Client: What is the target, and where does the binder sit?

Consultant: It is Glr2527, a protein from Cyanobacteriota, or possibly one domain of it. The site is a largely helical surface rich in leucine, bordered by loops.

Client: The target sequence is: MFHATCLSKRYPTVKESTVADSTQIAENLDKTIAALQQGLTAIPPEQAVVVIDTWQQQLQGTDLAEDLGQLKAALTSGDVTGESLKAVLTDLGEDTGEVAADAGGEVATKLQQLSKLLTQAGGSL

The starting binder, an 86-residue minibinder, is: SEELRRAMRERRRAREEEMRQMREELERMPESEESRMFRRLLNYAEPILDTLFELAEEDPSFAPIYQAMNDVFMIILAIMLRRLNN

The two are predicted to dock like this:
Amino acid sequence: MFHATCLSKRYPTVKESTVADSTQIAENLDKTIAALQQGLTAIPPEQAVVVIDTWQQQLQGTDLAEDLGQLKAALTSGDVTGESLKAVLTDLGEDTGEVAADAGGEVATKLQQLSKLLTQAGGSL
Amino acid sequence: SEELRRAMRERRRAREEEMRQMREELERMPESEESRMFRRLLNYAEPILDTLFELAEEDPSFAPIYQAMNDVFMIILAIMLRRLNN
Repeated sequence: MFHATCLSKRYPTVKESTVADSTQIAENLDKTIAALQQGLTAIPPEQAVVVIDTWQQQLQGTDLAEDLGQLKAALTSGDVTGESLKAVLTDLGEDTGEVAADAGGEVATKLQQLSKLLTQAGGSL
Repeated sequence: SEELRRAMRERRRAREEEMRQMREELERMPESEESRMFRRLLNYAEPILDTLFELAEEDPSFAPIYQAMNDVFMIILAIMLRRLNN
């Protein structure tokens, strides 16, 4: 569940934390940008875990955060199999769809498209 | 905020460069069901993420959703590419 910053009428936990969250969000984005600029295919899985952990904390209390926890566990254990990736992709697709239902407008349409893509990828593995 | 928008633009540039590199690696790979799925994910997700970026630029309240989906999707692509290279 996202806090107040972006979807206040769609996410009931959106409160005055928007200003404080924007500073934390910017710091987290800088860490993520540094990892992405190195190329995630070239960096160790433990750096990918740092990126996922950052977003898991930002999305705390949501089903998306639980999905990110599953992905993080797979990377940490080194057990990224077809079966584990299939499960994570399917769950992310379903939970992205729930976020889309709350968003509205073009954001909802694009999240629905991503939800479908993730679910299809999970089904094809 | 201006910091959030700057971070979004920098993240978009990083994604574009990484996706370009992933496409180059894909061209050197034999065709398989997994490589076709990877190409589908790469080709379909990019315009969707670009559209989400533009919407988040107009309404910064969606920036956290855009950035989270951008980063998570790029990590998934990276995992799949490593599997294809093994």

How do they meet?

Consultant: The binder's first helix lies against target Leu29, Thr32 and Leu36, its second against Val107, Lys110 and Leu114, and its third against Trp55, Leu68 and Leu118, among others. All structures and binding effects here are computed, and none has been tested experimentally. Each round makes substitutions in the baseline, the best binder so far.

Client: How would you classify glutamine in place of Glu10: binding increased, decreased or unchanged?

Consultant: Essentially unchanged, by prediction. Glu10, on the first helix, only grazes target Ile33, and glutamine finds no lasting partner. The charge seems to matter little, and the baseline stays.

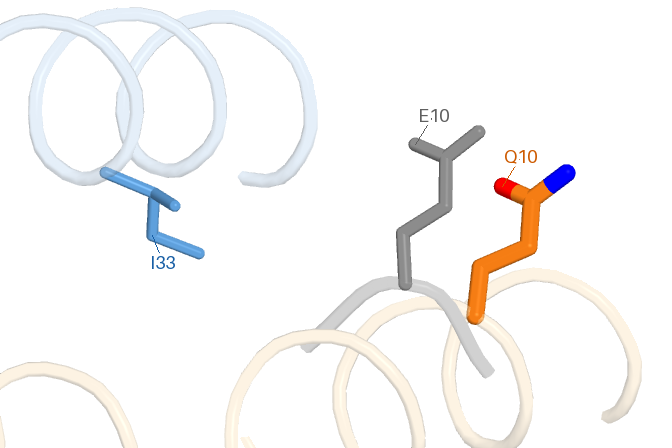
Glutamine in place of Glu10 near target Ile33, with the old side chain gray, the new orange and target residues blue. Throughout, dashed lines are the polar contacts of just the one model drawn; the description keeps to bonds found in a majority of the models.

Client: So if I introduce tryptophan in place of Leu81 and methionine in place of Arg83, does binding go down?

Consultant: Yes, it is predicted to drop. Near the third helix's end, Leu81 rests on target Thr41 and Arg83 brushes target Val80 and Thr81. The variant has no reliable placement, so neither substitution can be singled out.

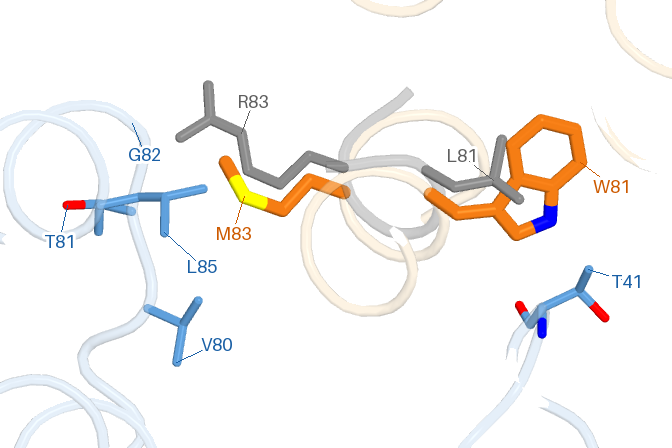
Tryptophan in place of Leu81 and methionine in place of Arg83, with target Thr41, Val80 and Thr81.

Client: Is a variant with isoleucine in place of Glu3, glutamine in place of Met37, and valine in place of both Met69 and Ile76 a stronger binder?

Consultant: No, weaker in the prediction, again without a dependable placement. Of the original residues, only Met69 reaches the target, lightly, at Leu118. The contacts don't explain the loss.

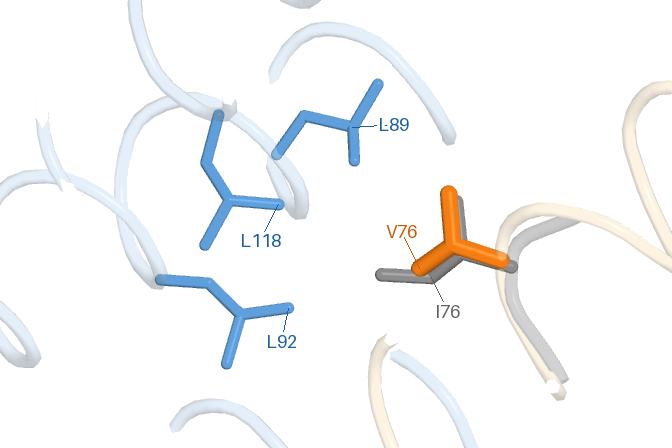
Valine in place of Ile76, laid onto the earlier design's pose, with target Leu89, Leu92 and Leu118.

Client: How does threonine in place of Arg82 affect binding?

Consultant: Predicted binding is about unchanged. Arg82 hydrogen-bonds to the backbone of target Ile43, while the shorter threonine just skims target Leu40 and Thr41. Binder Leu81 picks up target Leu40, perhaps compensating. Arginine stays.

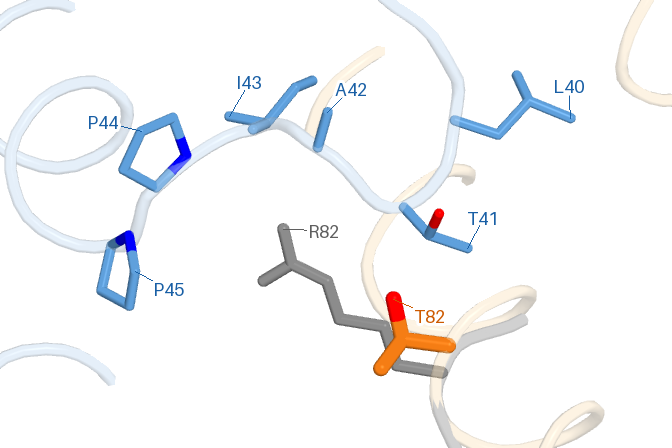
Threonine in place of Arg82, with target Leu40, Thr41 and Ile43.

Client: With methionine in place of Ala68, does binding go down?

Consultant: No, it is predicted to rise sharply. Ala68, in the third helix, reaches only target Trp55. Methionine extends to target Leu59 and Leu68 too, so its long, flexible side chain probably fills hydrophobic space that alanine leaves empty. Binder Met37, Arg40 and Met69 also gain contacts. This becomes the baseline.

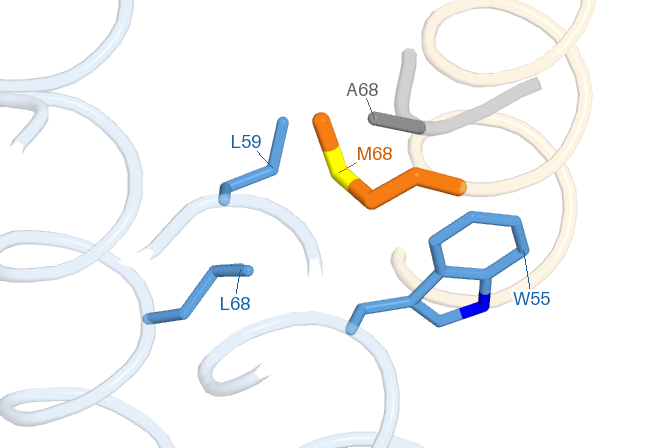
Methionine in place of Ala68, with target Trp55, Leu59 and Leu68.

Client: Do asparagine in place of Ala78 and tyrosine in place of Ile79 make a stronger binder?

Consultant: No, a much weaker one, as modeled. Asparagine keeps alanine's contact with target Leu40. Tyrosine presses on target Leu75 and Val80, where isoleucine only grazes Leu75. The ring may be too bulky, but the substitutions aren't separated, and both are dropped.

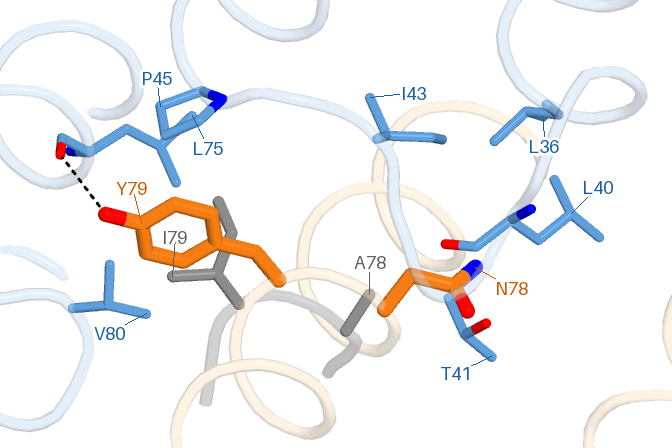
Asparagine in place of Ala78 and tyrosine in place of Ile79, with target Leu40, Leu75 and Val80.

Client: How would you classify asparagine in place of Arg82?

Consultant: Decreased predicted binding. Arginine now hydrogen-bonds to the backbone of target Thr41 and Ile43, and asparagine merely rests against Thr41. Losing those bonds may be the cost, although threonine is tolerated on the earlier baseline, so the effect seems to depend on context.

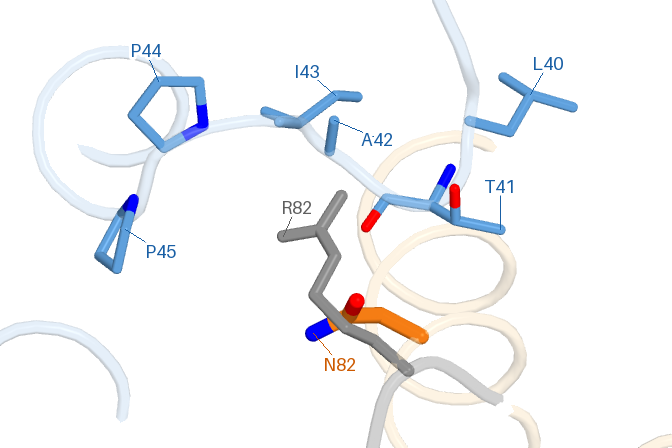
Asparagine in place of Arg82, with target Thr41 and Ile43.

Client: So if I put arginine in place of Glu18, does binding drop?

Consultant: No, it is expected to hold steady. Glu18, on the first helix, skims target Gly39, Leu40 and Thr41, whereas arginine leans on target Gln37. That looks like an even trade, and the baseline stays.

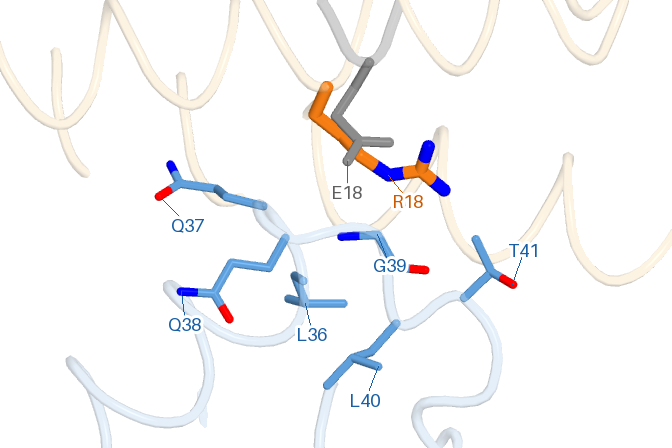
Arginine in place of Glu18, with target Gln37, Gly39, Leu40 and Thr41.

Client: Is the binder stronger with alanine in place of Asp59?

Consultant: No, it is predicted to be weaker. Asp59 sits in the loop between the second and third helices, without a lasting target partner. Alanine brushes target Val107, which doesn't explain the decline.

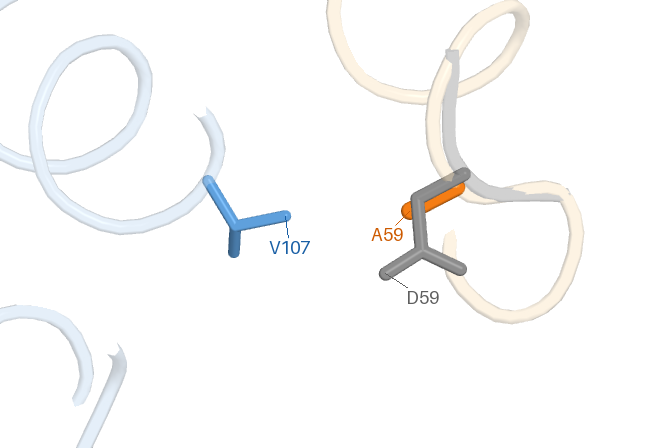
Alanine in place of Asp59 near target Val107, with the old binder laid onto the new pose.

Client: Where does lysine in place of Asp59 fall: increased, decreased or unchanged?

Consultant: Decreased, according to the prediction. Lysine also just reaches target Val107, but the binder settles differently and its Met69 loses target Leu118.

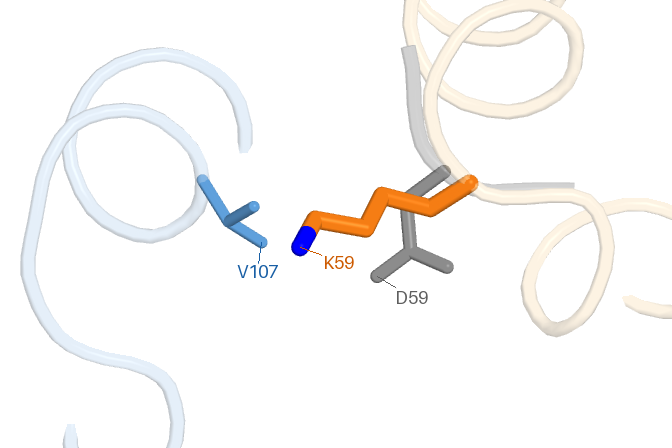
Lysine in place of Asp59, with target Val107.

Client: And with tyrosine in place of Asp59, does binding go down?

Consultant: Yes, predicted binding falls, even though tyrosine sits firmly against target Val107 and contacts appear elsewhere. Small, positive and aromatic replacements all lose, so I infer that aspartate helps shape the binder's loop, as it often does just before a helix. It stays.

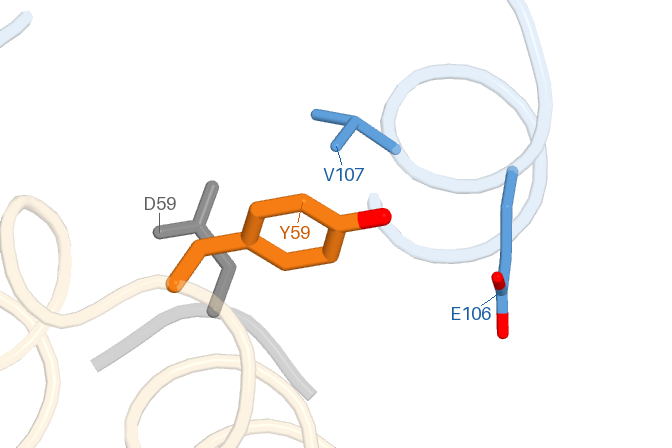
Tyrosine in place of Asp59, with target Glu106 and Val107.

Client: Does glutamate in place of Pro47 give a stronger binder?

Consultant: Yes, far stronger in the prediction. Pro47, in the second helix, hardly reaches target Leu117, while glutamate lies against it, presumably through its carbon stem. Removing proline also restores a backbone hydrogen-bond donor, which may steady the helix. This is the new baseline.

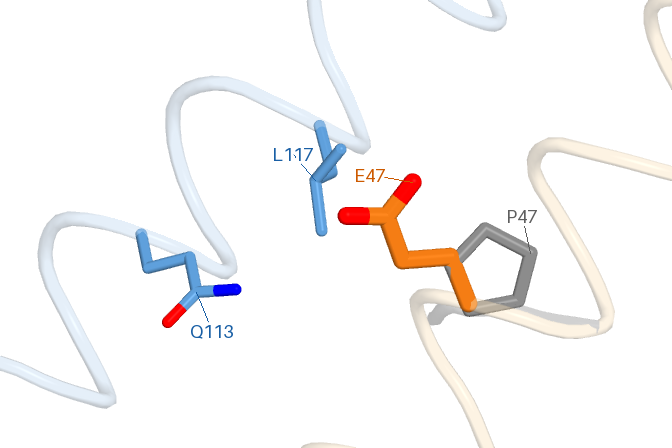
Glutamate in place of Pro47, with target Gln113 and Leu117.

Client: How would you classify arginine in place of Glu18 together with phenylalanine in place of Gln67?

Consultant: Increased predicted binding. Glu18 here touches target Gly39 and hydrogen-bonds to the Leu40 backbone. Arginine bonds to the target's Leu36 backbone instead and lies along Leu36 and Leu40. Gln67 meets only target Trp55, while phenylalanine adds target Ile25 and Leu29, a hydrophobic patch suited to a ring. Arginine's earlier neutral result points toward phenylalanine, but that baseline differs, so the credit is uncertain. Both carry forward.

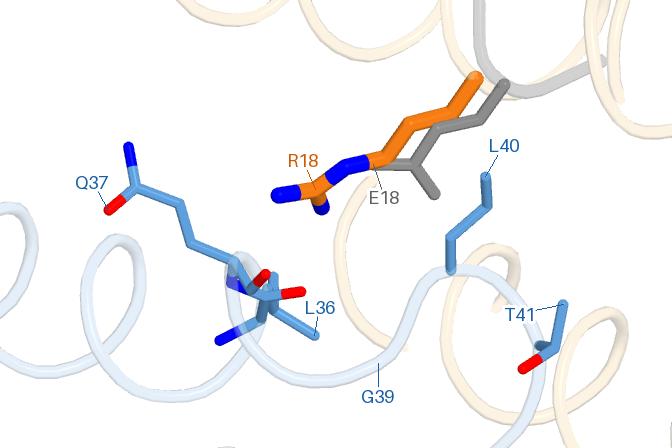
Arginine in place of Glu18, with target Leu36, Gly39 and Leu40.

Client: So if I introduce glutamate in place of both Ala7 and Ile79, glutamine in place of Arg18, and alanine in place of Met68, does binding go down?

Consultant: Yes, the predicted drop is large, and the binder sits differently. Glu7 loses alanine's faint touch on target Leu29, Gln18 keeps the backbone bond to target Leu36, and Glu79 sets a charge against hydrophobic target Val80. Ala68 gives up target Leu59 and Leu68. Undoing the earlier methionine gain is a likely contributor, though it isn't isolated here.

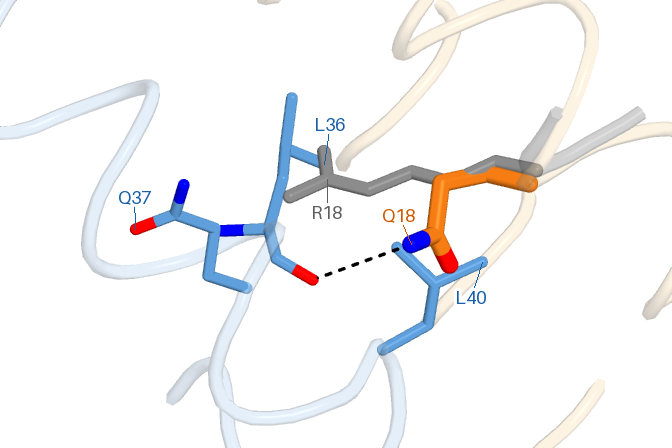
Glutamine in place of Arg18, with target Leu36, Gln37 and Leu40.

Client: Is the variant with arginine in place of Ser61 and leucine in place of Met69 stronger?

Consultant: No, it is modeled as much weaker. At the start of the third helix, position 61 trades a faint contact with target Lys15 for one with target Leu7. Leu69 loses methionine's hold on target Leu118 and only grazes target Leu92.

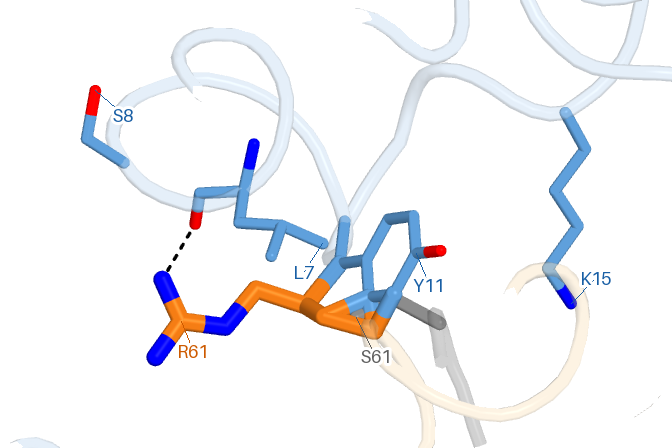
Arginine in place of Ser61, with target Leu7 and Lys15.

Client: How would you classify leucine in place of Met69 alone?

Consultant: Decreased in the prediction, though less severely. Again target Leu118 is exchanged for a weak touch on target Leu92, so the shorter, branched leucine seems to fit poorly in these surroundings. The comparison suggests Arg61 adds its own penalty. The baseline stays.

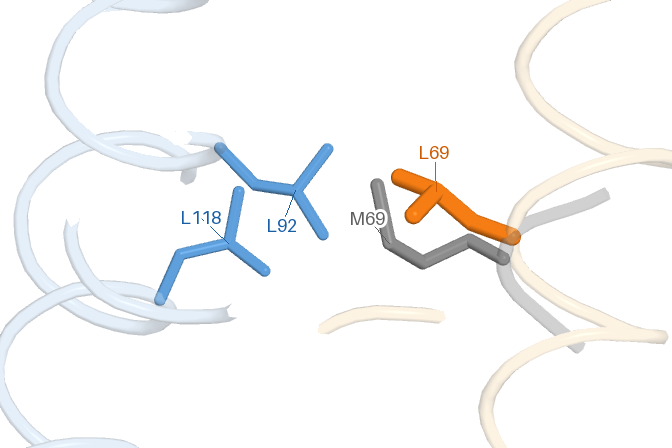
Leucine in place of Met69, with target Leu92 and Leu118.

Client: Take alanine in place of Leu52, isoleucine in place of Leu55, leucine in place of Met69, and asparagine in place of Ala78. Does binding go down?

Consultant: No, it is predicted to go up. On the second helix, Ala52 retains target Leu114, while Ile55 keeps target Lys110 and Leu111 and swaps Val107 for Leu114. Leu69 now reaches both target Leu114 and Leu118, and Asn78 firms up the contact with target Ile43. Trimming position 52 may let leucine fit where it otherwise doesn't, but no single substitution can claim the gain. All four enter the baseline.

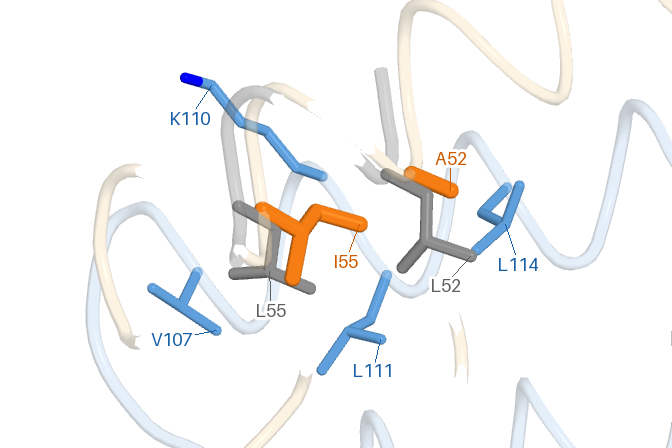
Alanine in place of Leu52 and isoleucine in place of Leu55, with target Val107, Lys110, Leu111 and Leu114.

Client: Is the binder stronger with leucine in place of Ile76?

Consultant: No, equivalent by prediction. Both rest against target Leu85 from the third helix, so this spot apparently accepts either shape. Isoleucine stays.

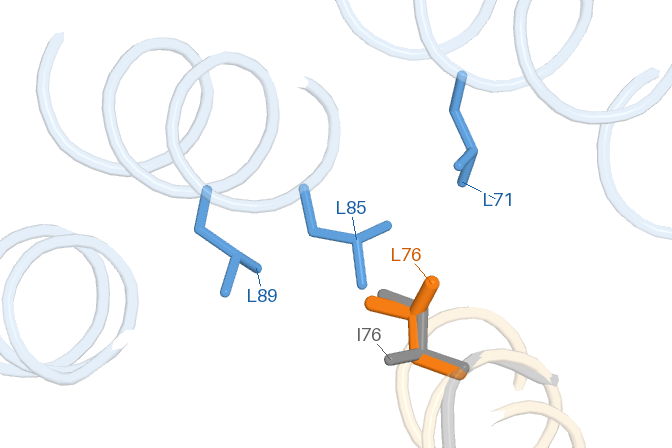
Leucine in place of Ile76, with target Leu71, Leu85 and Leu89.

Client: How would you classify tyrosine in place of Phe62, leucine in place of Ile65, asparagine in place of Arg82, and glutamine in place of Arg83?

Consultant: About unchanged in predicted binding. Tyr62 keeps target Val107 and Leu111 but loses Val99, and Leu65 loosens the contact with target Leu64. Asn82 forfeits the bond to the target's Ile43 backbone, while Gln83 preserves the one to Val80. The contacts don't explain why these losses cost so little. The baseline stays.

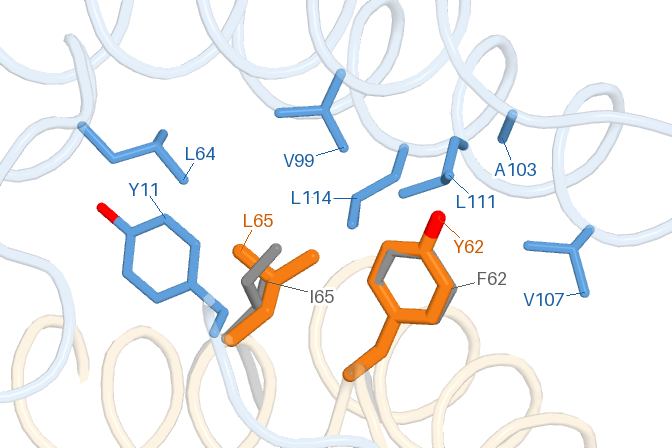
Tyrosine in place of Phe62 and leucine in place of Ile65, with target Leu64, Val99, Val107 and Leu111.

Client: Which design is best overall?

Consultant: The baseline carrying Arg18, Glu47, Ala52, Ile55, Phe67, Met68, Leu69 and Asn78. It is predicted to bind far better than the start, with a confidently modeled interface.

Its sequence is: SEELRRAMRERRRAREERMRQMREELERMPESEESRMFRRLLNYAEEILDTAFEIAEEDPSFAPIYFMLNDVFMIILNIMLRRLNN

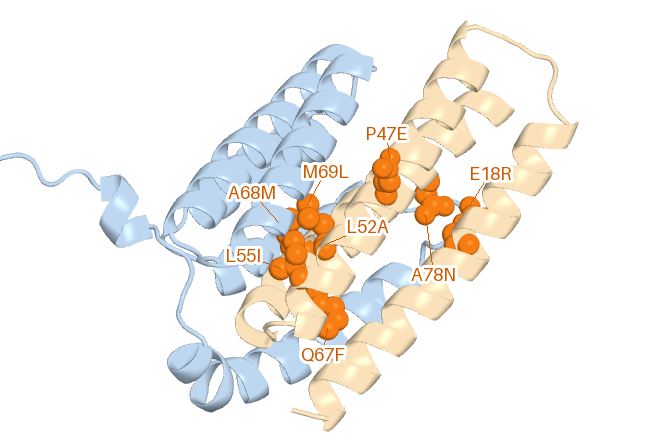
The final complex, with the target pale blue, the binder pale orange and side chains that differ from the start as orange spheres.

Client: What does this target want from a binder?

Consultant: The predictions favor broad hydrophobic coverage from the second and third helices. The clearest preferences are a long nonpolar side chain at binder position 68, reaching target Trp55, Leu59 and Leu68, and glutamate over proline at 47, beside target Leu117. An aromatic ring at 67 appears to suit target Ile25, Leu29 and Trp55. Binder positions 48, 52, 55 and 69 gather around target Leu114 and are best chosen together, since leucine at 69 is favored only in combination. Position 76 takes isoleucine or leucine.

Polar contacts complete the modeled interface. Binder Asp71 hydrogen-bonds to target Trp55, Glu54 and Glu58 form salt bridges with target Lys110, and Arg11, Arg40, Arg82 and Arg83 bond to the target's backbone, though the last two can be replaced in some settings.

The predictions disfavor shrinking Met68 or replacing Asp59. More tentatively, since they appear only in combinations, avoid arginine at 61 and tyrosine or glutamate at 79. Extra contact alone doesn't ensure better predicted binding, and a residue that never grips the target can still be worth keeping.